# Binding a helical face of FliJ: a residue-by-residue study

The target is the flagellar protein FliJ from Candidatus Brocadiales, possibly one domain of it. FliJ is a soluble component of the machinery that exports flagellar proteins.

Target sequence: MAESAKFHFKLEPLLNKERIYEEECVVRLRAVQEIFLNEKIELENINKRKLASQSELASKKRLKITATELATYEDYFVNLAVSMDVSKSRIQEISIALNTVQEELIGIVKKRKGLEKLRDKWEEEHKEYLEHLSNKEMDDIGMIKFNNKLVDENGQD

The site lies on two helical stretches, roughly residues 18–39 and 78–108. Greasy side chains such as Ile35, Val82, Val86 and Ile94 sit among charged ones, notably Glu24, Arg28, Glu39, Arg90 and Glu93. A binder here has to satisfy both kinds of neighbor.

The binder is a 94-residue minibinder that meets this site with its second and third helices and the loop after them.

Starting binder sequence: SSSNSRTEAQIALVERILRRSERTPRRPPRLRRRRLRKILEALRLLRDADPAERERYREHVELLAIVYLVVFGPSPRSSPDEEEDREEIRRLVQ

Modelled complex:
């Protein structure tokens, strides 16, 4: 009875749990985003090495290139192609994991916002109930004063 | 050797996480466990590969293992046992 005068959100522990999950999910998302960015930079660096080596080979072909030299470049390009394929595969796997964390975060935020809306609704209902009780109390006081005035005028006890 | 020590540490961590997940009343979803088993197998293949193949793929497999541990590892606010695992994952990301 006395506790009903102050609003207590019964699901506050659940709301706090969702906030903690959200914070931890953001940390995880940022960690995976950083790894994703670094891997994309590494693929870009592999592409730069490929382009530089293609330019070097073109220059050497214009002068004179030995069969041994040409074979060395060709072996290098095969190794770069493998490195690029591995990097692309890893970026794809990291992208899947990133999407997984992003979807998890979206779900957590939706739950938190849902609980906040419920809290706002119950808090408003509580305020309306307290106003109803206050208005009834004021109406009762007014009726008592009116009755007392009638009794005094009629001399009744 | 020192070149295999990081791979073996990651194997041990993933194995421990999977073992604990089997004993927990609120087990992680079956798909999370499947993802952790996938990376565990990749780490074991890396460990057991010949030296040339191991050196070629080590950094890439170990990085993917970190990503999978971060995403599919133990839930936040799990038991104290799992807090140790989460802390170890945080150190790997550093």
């Amino acid at each position: 009875m006395a506790e009903s005068a102050k609003f207590h959100f019964k699901l506050e522990p659940l709301l706090n749990k969702e906030r903690i999950y959200e914070e931890e999910c953001v940390v995880r998302l940022r960690a995976v985003q950083e790894i994703f960015l670094n891997e994309k930079i590494e693929l870009e660096n592999i592409n730069k090495r490929k382009l530089a080596s293609q330019s070097e080979l073109a220059s050497k072909k214009r002068l004179k290139i030995t069969a041994t030299e040409l074979a060395t470049y060709e072996d290098y390009f095969v190794n770069l192609a493998v490195s690029m394929d591995v990097s692309k595969s890893r970026i794809q796997e990291i992208s899947i994991a990133l999407n997984t964390v992003q979807e998890e975060l979206i779900g957590i935020v939706k739950k938190r916002k849902g609980l906040e809306k419920l809290r706002d609704k119950w808090e408003e209902e509580h305020k309306e109930y307290l106003e109803h009780l206050s208005n009834k109390e004021m109406d009762d006081i007014g009726m008592i004063k009116f009755n007392n005035k009638l009794v005094d005028e009629n001399g009744q006890d | 050797s020192s070149s295999n020590s990081r791979t073996e540490a990651q194997i041990a961590l993933v194995e421990r996480i999977l073992r604990r997940s089997e004993r927990t009343p609120r087990r992680p979803p079956r798909l999370r466990r499947r993802r952790l088993r996938k990376i565990l197998e990749a780490l074991r293949l890396l460990r057991d590969a010949d030296p040339a193949e191991r050196e070629r793929y080590r950094e890439h497999v170990e990085l993917l293992a970190i990503v999978y541990l971060v995403v599919f590892g133990p839930s936040p606010r799990s038991s104290p046992d799992e807090e140790e695992d989460r802390e170890e994952i945080r150190r790997l990301v550093q």

Everything below, structures and binding outcomes alike, is computed; none of it has been measured. Each design is compared with the template, the best design so far, which at first is the starting binder.

## R32M + R56H + P76S

In the template, binder Arg32 forms a salt bridge with the target's Glu104 but also sits near the like-charged Arg28. Arg56 only grazes Asn79 and Val82, and loop residue Pro76 rests against Tyr21 and Glu24. How does R32M + R56H + P76S look for binding?

Unremarkable: predicted binding is about the same, and the template stays. Met32 has no lasting contact, His56 grazes Ser83 and Val86, and Ser76 hydrogen-bonds to Glu24 through both side chain and backbone. The binder also shifts, so Arg34 gains a salt bridge with Glu93 while Tyr68 loses its hydrogen bond there. Gains and losses may offset each other.

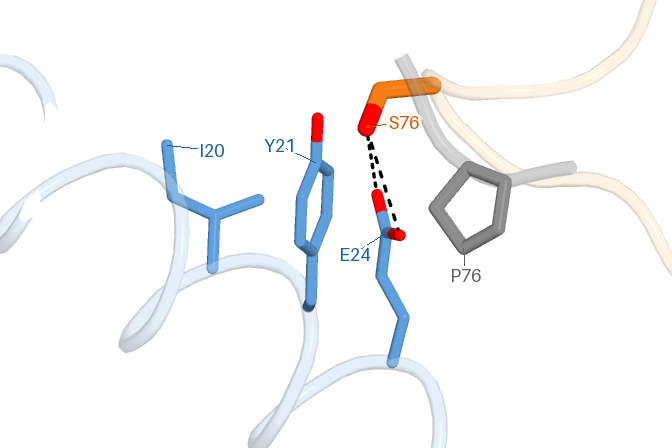
Close-up of P76S near the target's Ile20, Tyr21 and Glu24, with the old side chain gray, the new one orange and the target's residues blue. Dashes in these pictures mark polar contacts in a single prediction; the text follows the consensus of the predictions, so the two can differ.

## H60F + V71A + P76E

Binder His60 lies against Val86 and Arg90 and hydrogen-bonds to Arg90. Val71 nestles against Ala97, Thr100 and Val101, while its backbone hydrogen-bonds to Arg28. Pro76 touches Tyr21 and Glu24. Is binding impaired by H60F + V71A + P76E?

Yes, severely, by prediction; the template is kept. The model finds no trustworthy placement for this binder, so there are no new contacts to read. Glu76 would bring negative charge near the target's Glu24, a plausible problem, but the three substitutions cannot be separated.

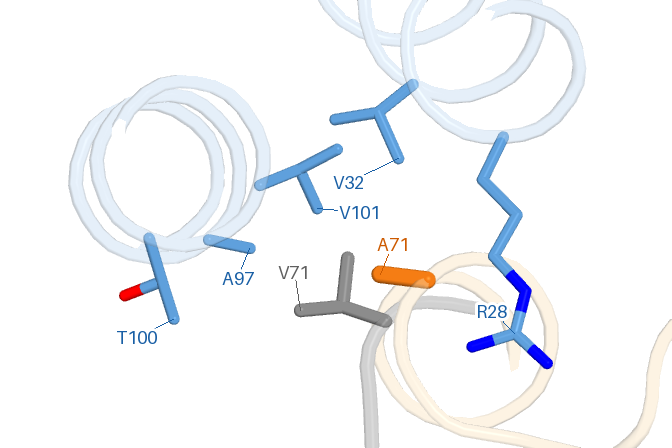
Close-up of V71A near the target's Arg28, Val32, Ala97, Thr100 and Val101.

## A52G + R56I + L63Y

Binder Ala52 has no steady contact, Arg56 grazes Asn79 and Val82, and Leu63 lies against Ile35 and Arg90. Should A52G + R56I + L63Y be prioritized when choosing which binders to make?

Yes; predicted binding rises, and this design becomes the template. Ile56 now sits firmly on Asn79 and Val82. Tyr63 keeps Leu63's contacts and adds a side-chain hydrogen bond to the backbone of Arg90. The binder shifts too: Arg34 gains a salt bridge with Glu93, while Arg32 loses its own with Glu104. Swapping a charged side chain for a greasy one beside Val82 probably helps, though the trio shares the credit.

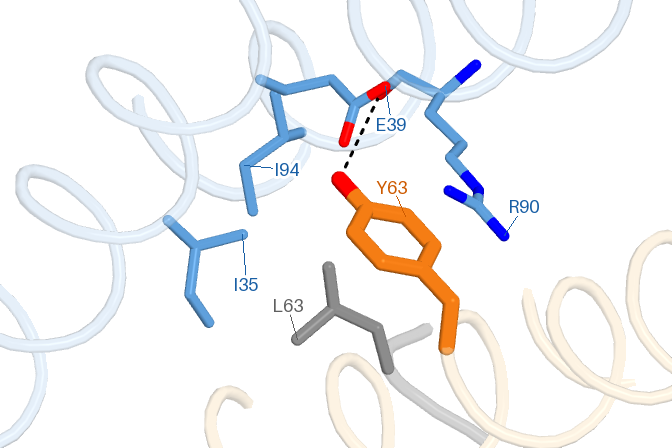
Close-up of L63Y near the target's Ile35, Glu39, Arg90 and Ile94.

## L31M + V67A + P74M

Binder Leu31 packs against Thr100, Val67 against Ile94, and loop residue Pro74 just reaches Glu24. Does the L31M + V67A + P74M variant represent an improvement in binding to the target?

No, it is a large predicted regression, and the template is unchanged. No reliable arrangement of the complex emerges, so the contacts cannot explain the fall. Alanine is smaller than valine and would offer Ile94 less surface, but nothing here isolates that effect.

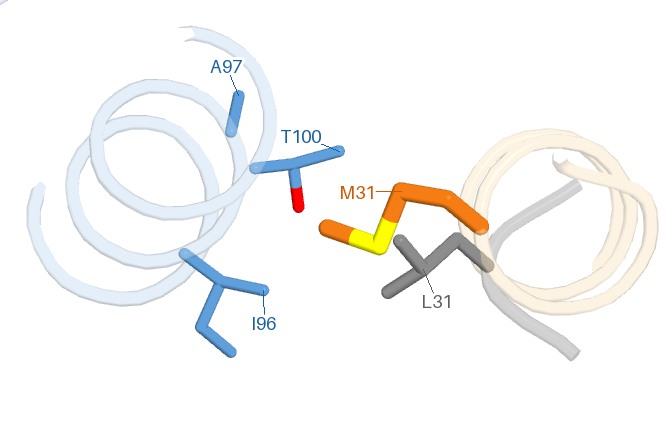
Close-up of L31M near the target's Ile96, Ala97 and Thr100.

## R34H + V71A

Binder Arg34 pairs with Glu93 in a salt bridge and lies along Ile96. Val71 packs on Ala97, with its backbone hydrogen-bonded to Arg28. Does R34H + V71A strengthen the binding of the binder to the target?

No, binding is predicted to get weaker, and the template stays. His34 keeps only a hydrogen bond to Glu93 and leaves Ile96. Ala71 retains both of Val71's contacts. Elsewhere, Tyr57 comes away from Val86 and Arg77 from Tyr21. Losing the salt bridge at Glu93 may contribute, but the pair of substitutions leaves the cause open.

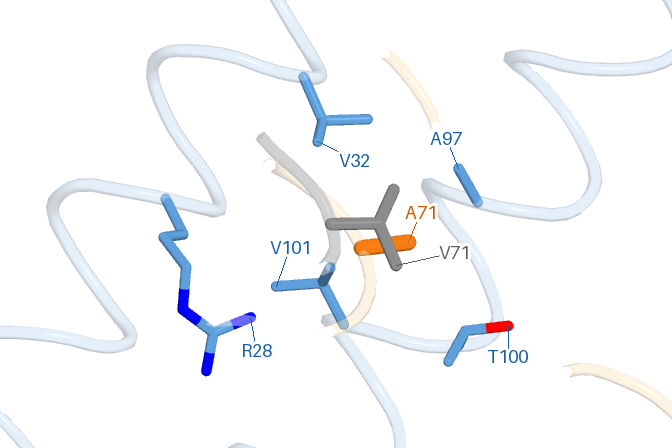
Close-up of V71A, in the design that also carries R34H, near the target's Arg28, Val32, Ala97, Thr100 and Val101.

## K38H + E53F + P76F

Binder Lys38 packs against Glu93 and forms a salt bridge with it. Glu53 lies on Val82, and Pro76 on Tyr21. Is the binding of the binder to the target higher or lower after K38H + E53F + P76F?

Much lower, according to the prediction, so the template carries on. The modelled complex is too uncertain to show where the new side chains go. Histidine is less dependably charged than lysine, which could weaken the pairing with Glu93, yet two bulky phenylalanines arrive at the same time and any of the three could be responsible.

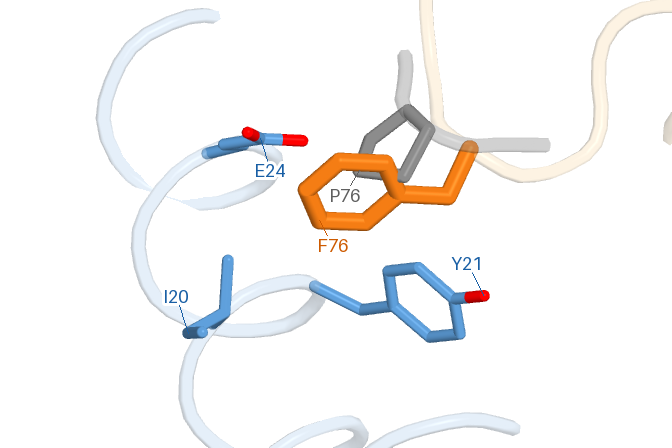
Close-up of P76F near the target's Ile20, Tyr21 and Glu24.

## I56D

Ile56, on the binder's third helix, packs against the target's Asn79 and Val82. How does I56D look for binding?

Poor; predicted binding deteriorates sharply, and the template keeps Ile56. Asp56 makes no steady contact. Its neighbors suffer as well: Tyr57 loses Val82 and Val86, and His60 loses Val86. Small gains by Tyr63 at Glu39 and Val70 at Val32 do not compensate. A charged side chain is likely a poor match for the greasy surface around Val82, and as a single substitution this result belongs to position 56 alone.

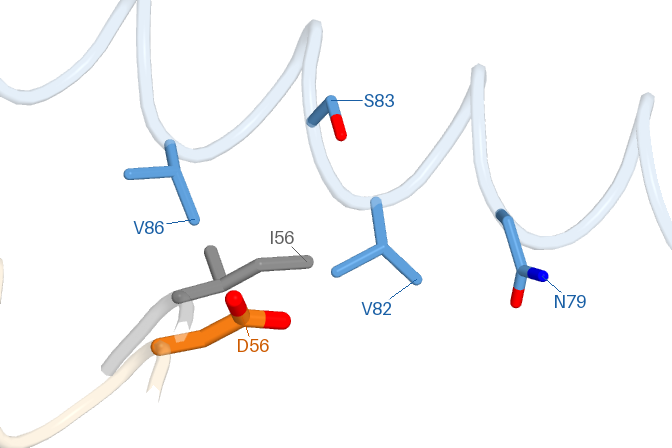
Close-up of I56D near the target's Asn79, Val82, Ser83 and Val86.

## R34Q + K38R + P74G

Binder Arg34 and Lys38 both form salt bridges with Glu93; Arg34 also covers Ile96, and Lys38 packs on Glu93. Pro74 just reaches Glu24. Is binding impaired by R34Q + K38R + P74G?

Yes, strongly impaired in the prediction; the template is retained. Arg38 reproduces Lys38's contacts, and Gly74 still grazes Glu24. Gln34, however, has no steady contact, and Tyr57 loses Val86. The missing positive charge at position 34 is a reasonable suspect, although this design alone cannot prove it.

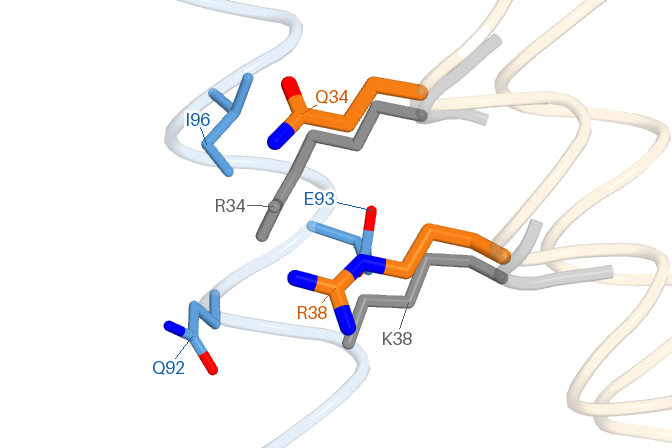
Close-up of R34Q and K38R near the target's Gln92, Glu93 and Ile96.

## H60D

His60, on the binder's third helix, packs against Val86 and hydrogen-bonds to Arg90. Should H60D be prioritized when choosing which binders to make?

No, deprioritize it; predicted binding falls steeply, and His60 stays in the template. Asp60 does form a salt bridge with Arg90, but it no longer covers Val86, and neighboring Tyr57 loses Val86 too. The new charge pair apparently does not repay the loss of contact with a greasy residue.

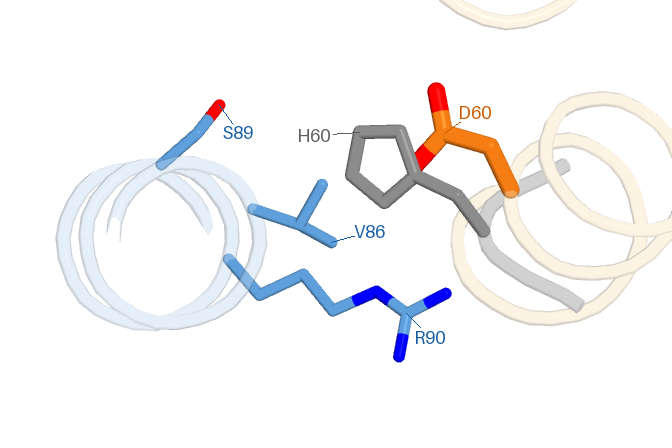
Close-up of H60D near the target's Val86, Ser89 and Arg90.

## R34Q

Here binder Arg34, with its salt bridge to Glu93 and its contact with Ile96, is replaced on its own. Does the R34Q variant represent an improvement in binding to the target?

No, a regression, and a large one by prediction; the template keeps Arg34. Gln34 holds neither Glu93 nor Ile96, and a new contact between Tyr63 and Glu39 does not make up for that. Glutamine is uncharged and cannot form a salt bridge with Glu93, which probably accounts for much of the loss.

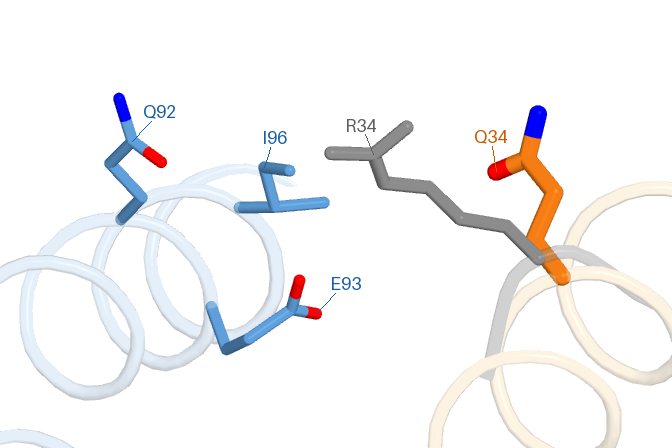
Close-up of R34Q near the target's Gln92, Glu93 and Ile96.

## Y63W

Binder Tyr63 packs against Ile35 and Arg90, and its side chain hydrogen-bonds to Arg90's backbone. Does Y63W strengthen the binding of the binder to the target?

Yes, it is predicted to strengthen binding, and Trp63 enters the template. The new side chain spans Ile35, Glu39, Arg90, Glu93 and Ile94, and it hydrogen-bonds to Glu39 in place of the Arg90 backbone. Tyr57 loses Val86 in the process. Tryptophan's larger aromatic surface likely explains the gain.

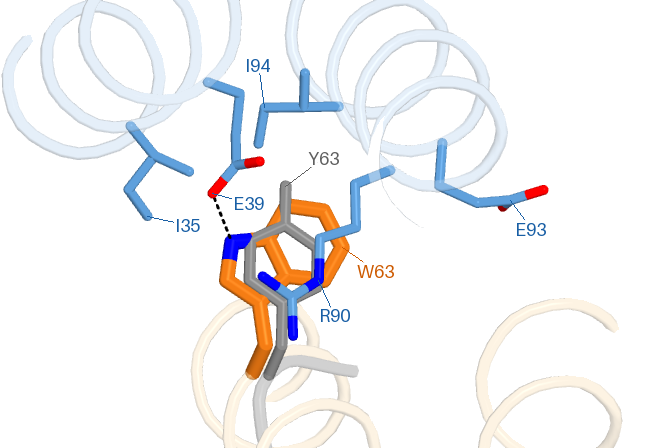
Close-up of Y63W near the target's Ile35, Glu39, Arg90, Glu93 and Ile94.

## R27L + L31V + H60D

Binder Arg27 has no steady contact. Leu31 packs on Thr100, and His60 on Val86 and Arg90, with a hydrogen bond to Arg90. Is the binding of the binder to the target higher or lower after R27L + L31V + H60D?

Lower, the prediction says, so the template stands. Leu27 remains without contacts and Val31 still reaches Thr100. Asp60 exchanges His60's contacts for a salt bridge with Arg90, and Tyr57 loses Val82. The lost cover over Val86 is a likely factor, though three substitutions share the result.

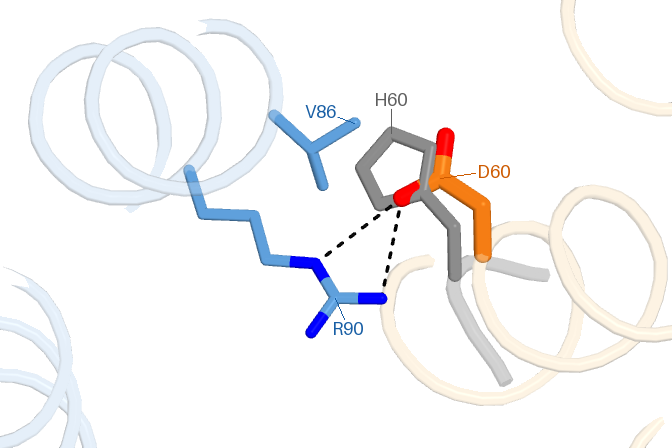
Close-up of H60D, in the design that also carries R27L and L31V, near the target's Val86 and Arg90.

## G73L

Gly73 sits in the binder's loop and only brushes the target's Arg28. How does G73L look for binding?

Poor; predicted binding drops a long way, and Gly73 is kept. The model cannot settle on a binding arrangement, so no contact explains the result. Leucine is much bulkier than glycine, and there may be no room for it in this loop.

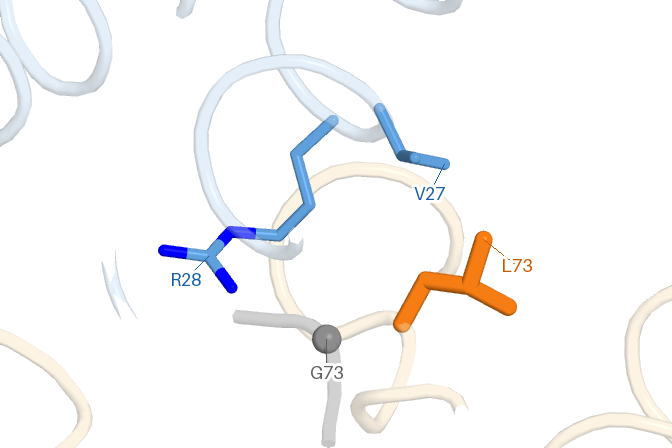
Close-up of G73L near the target's Val27 and Arg28.

## E53Q + P76A

Binder Glu53 grazes Asn79 and Val82, while Pro76 packs on Tyr21. Is binding impaired by E53Q + P76A?

Not at all; it is predicted to improve, and both substitutions join the template. Gln53 settles on Val82. Ala76 stays on Tyr21 and adds a backbone hydrogen bond to Glu24, where Ser75 also gains one. Ile56 regains Asn79, while Trp63 gives up Glu93. Removing a negative charge beside Val82 may help, but the two changes are not separated.

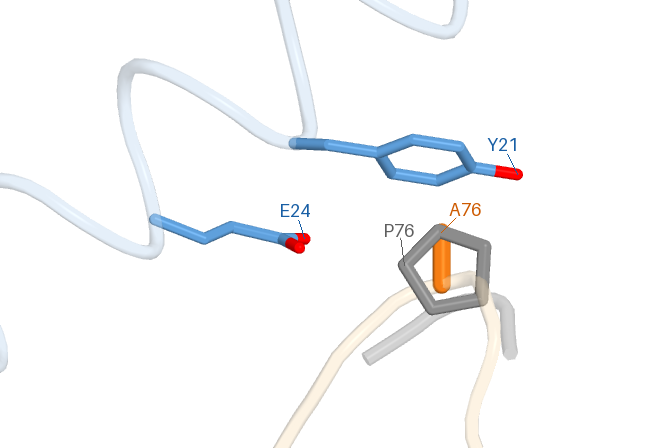
Close-up of P76A near the target's Tyr21 and Glu24.

## W63Y + R91E

Binder Trp63 covers Ile35, Glu39, Arg90 and Ile94 and hydrogen-bonds to Glu39. Arg91, on the fourth helix, has no steady contact. Should W63Y + R91E be prioritized when choosing which binders to make?

No; predicted binding falls, and the template is unchanged. Tyr63 reaches only Ile35 and Arg90, His60 stops packing on Arg90, and Glu91 touches nothing steadily. The smaller aromatic ring at 63 is the likelier cause, since position 91 makes no contact before or after.

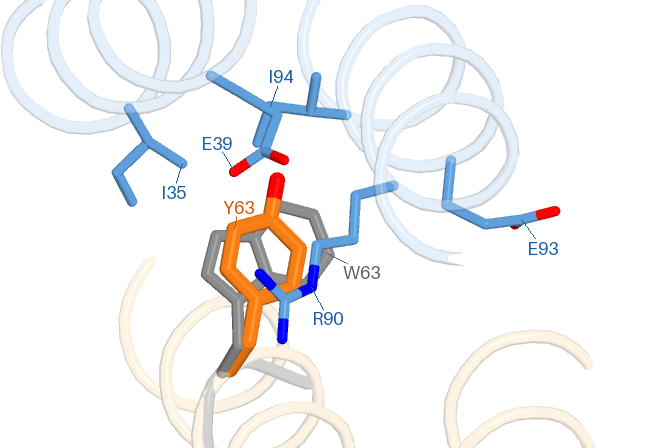
Close-up of W63Y, in the design that also carries R91E, near the target's Ile35, Glu39, Arg90, Glu93 and Ile94.

## W63Y

Now Trp63, with the same four packing partners and its hydrogen bond to Glu39, is replaced alone. Does the W63Y variant represent an improvement in binding to the target?

No, a predicted regression; Trp63 stays. Tyr63 again keeps Ile35 and Arg90 but loses Glu39 and Ile94, and His60 again stops packing on Arg90. With nothing else altered, the drop belongs to position 63 and fits tyrosine's smaller surface.

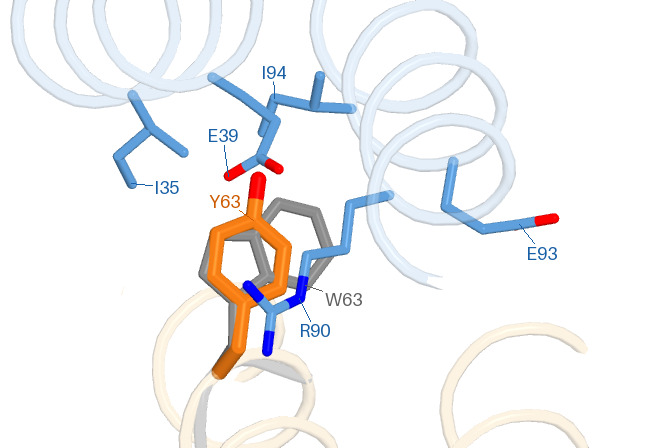
Close-up of W63Y as a single substitution near the target's Ile35, Glu39, Arg90, Glu93 and Ile94.

## W63Y + V71A

Trp63 makes the contacts just described, and Val71 packs on Ala97 with its backbone hydrogen-bonded to Arg28. Does W63Y + V71A strengthen the binding of the binder to the target?

No, predicted binding gets weaker, and the template holds. Tyr63 keeps Ile35, Glu39 and Arg90 and hydrogen-bonds to Arg90's backbone, but loses Ile94. Ala71 preserves Val71's contacts. Arg35 and Lys38 both lose salt bridges with Glu93. The smaller ring at 63 again fits the decline; any separate effect of V71A is unclear.

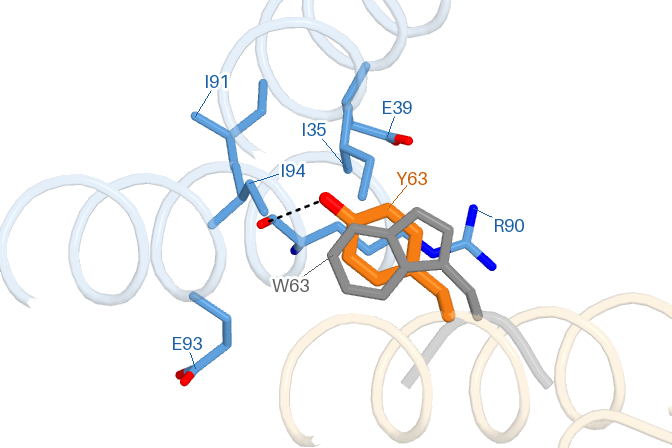
Close-up of W63Y, in the design that also carries V71A, near the target's Ile35, Glu39, Arg90, Ile91, Glu93 and Ile94.

## The best design

The best design is the one completed by E53Q + P76A. It differs from the starting binder by A52G, E53Q, R56I, L63W and P76A, and its predicted binding is far better.

Final binder sequence: SSSNSRTEAQIALVERILRRSERTPRRPPRLRRRRLRKILEALRLLRDADPGQREIYREHVEWLAIVYLVVFGPSARSSPDEEEDREEIRRLVQ

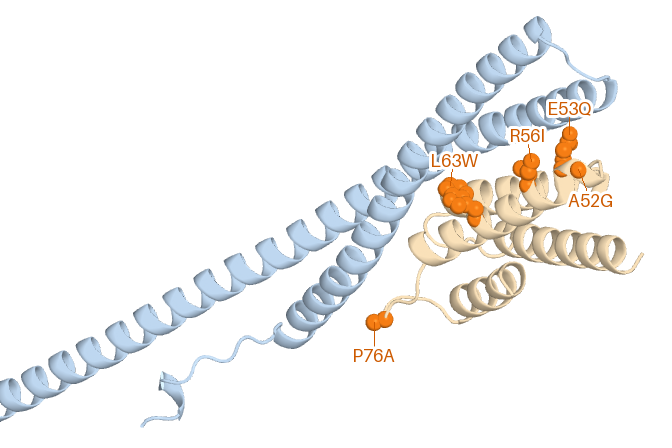
The whole final complex, with the target pale blue, the binder pale orange and the side chains that differ from the start shown as orange spheres.

## What this target wants from a binder

The predictions favor a large aromatic side chain at binder position 63, where tryptophan spans Ile35, Glu39, Arg90 and Ile94. Tyrosine there is weaker, a point tested in both directions.

They favor positive charge facing Glu93. Arginine at 34 matters clearly, since glutamine alone costs a great deal. Arg35 and Lys38 also pair with Glu93 in the final model, but neither has been tested alone.

Near Val82 and Val86, they favor greasy or uncharged contact. Isoleucine suits position 56 and aspartate does not. Histidine suits position 60, where aspartate fails despite its salt bridge with Arg90. Glutamine at 53 appears in the best design, though its gain is shared with P76A.

In the loop, glycine at 73 should stay. At 76, alanine accompanies a gain and serine a neutral result, while glutamate and phenylalanine appear only in groups that fall badly; small looks safer, but no test isolates it. Leu31, Val67 and Val71 are best left alone for now, because their replacements were tried only in company.

Above all, avoid placing acidic side chains against the valines, and avoid giving up the charge pairing at Glu93.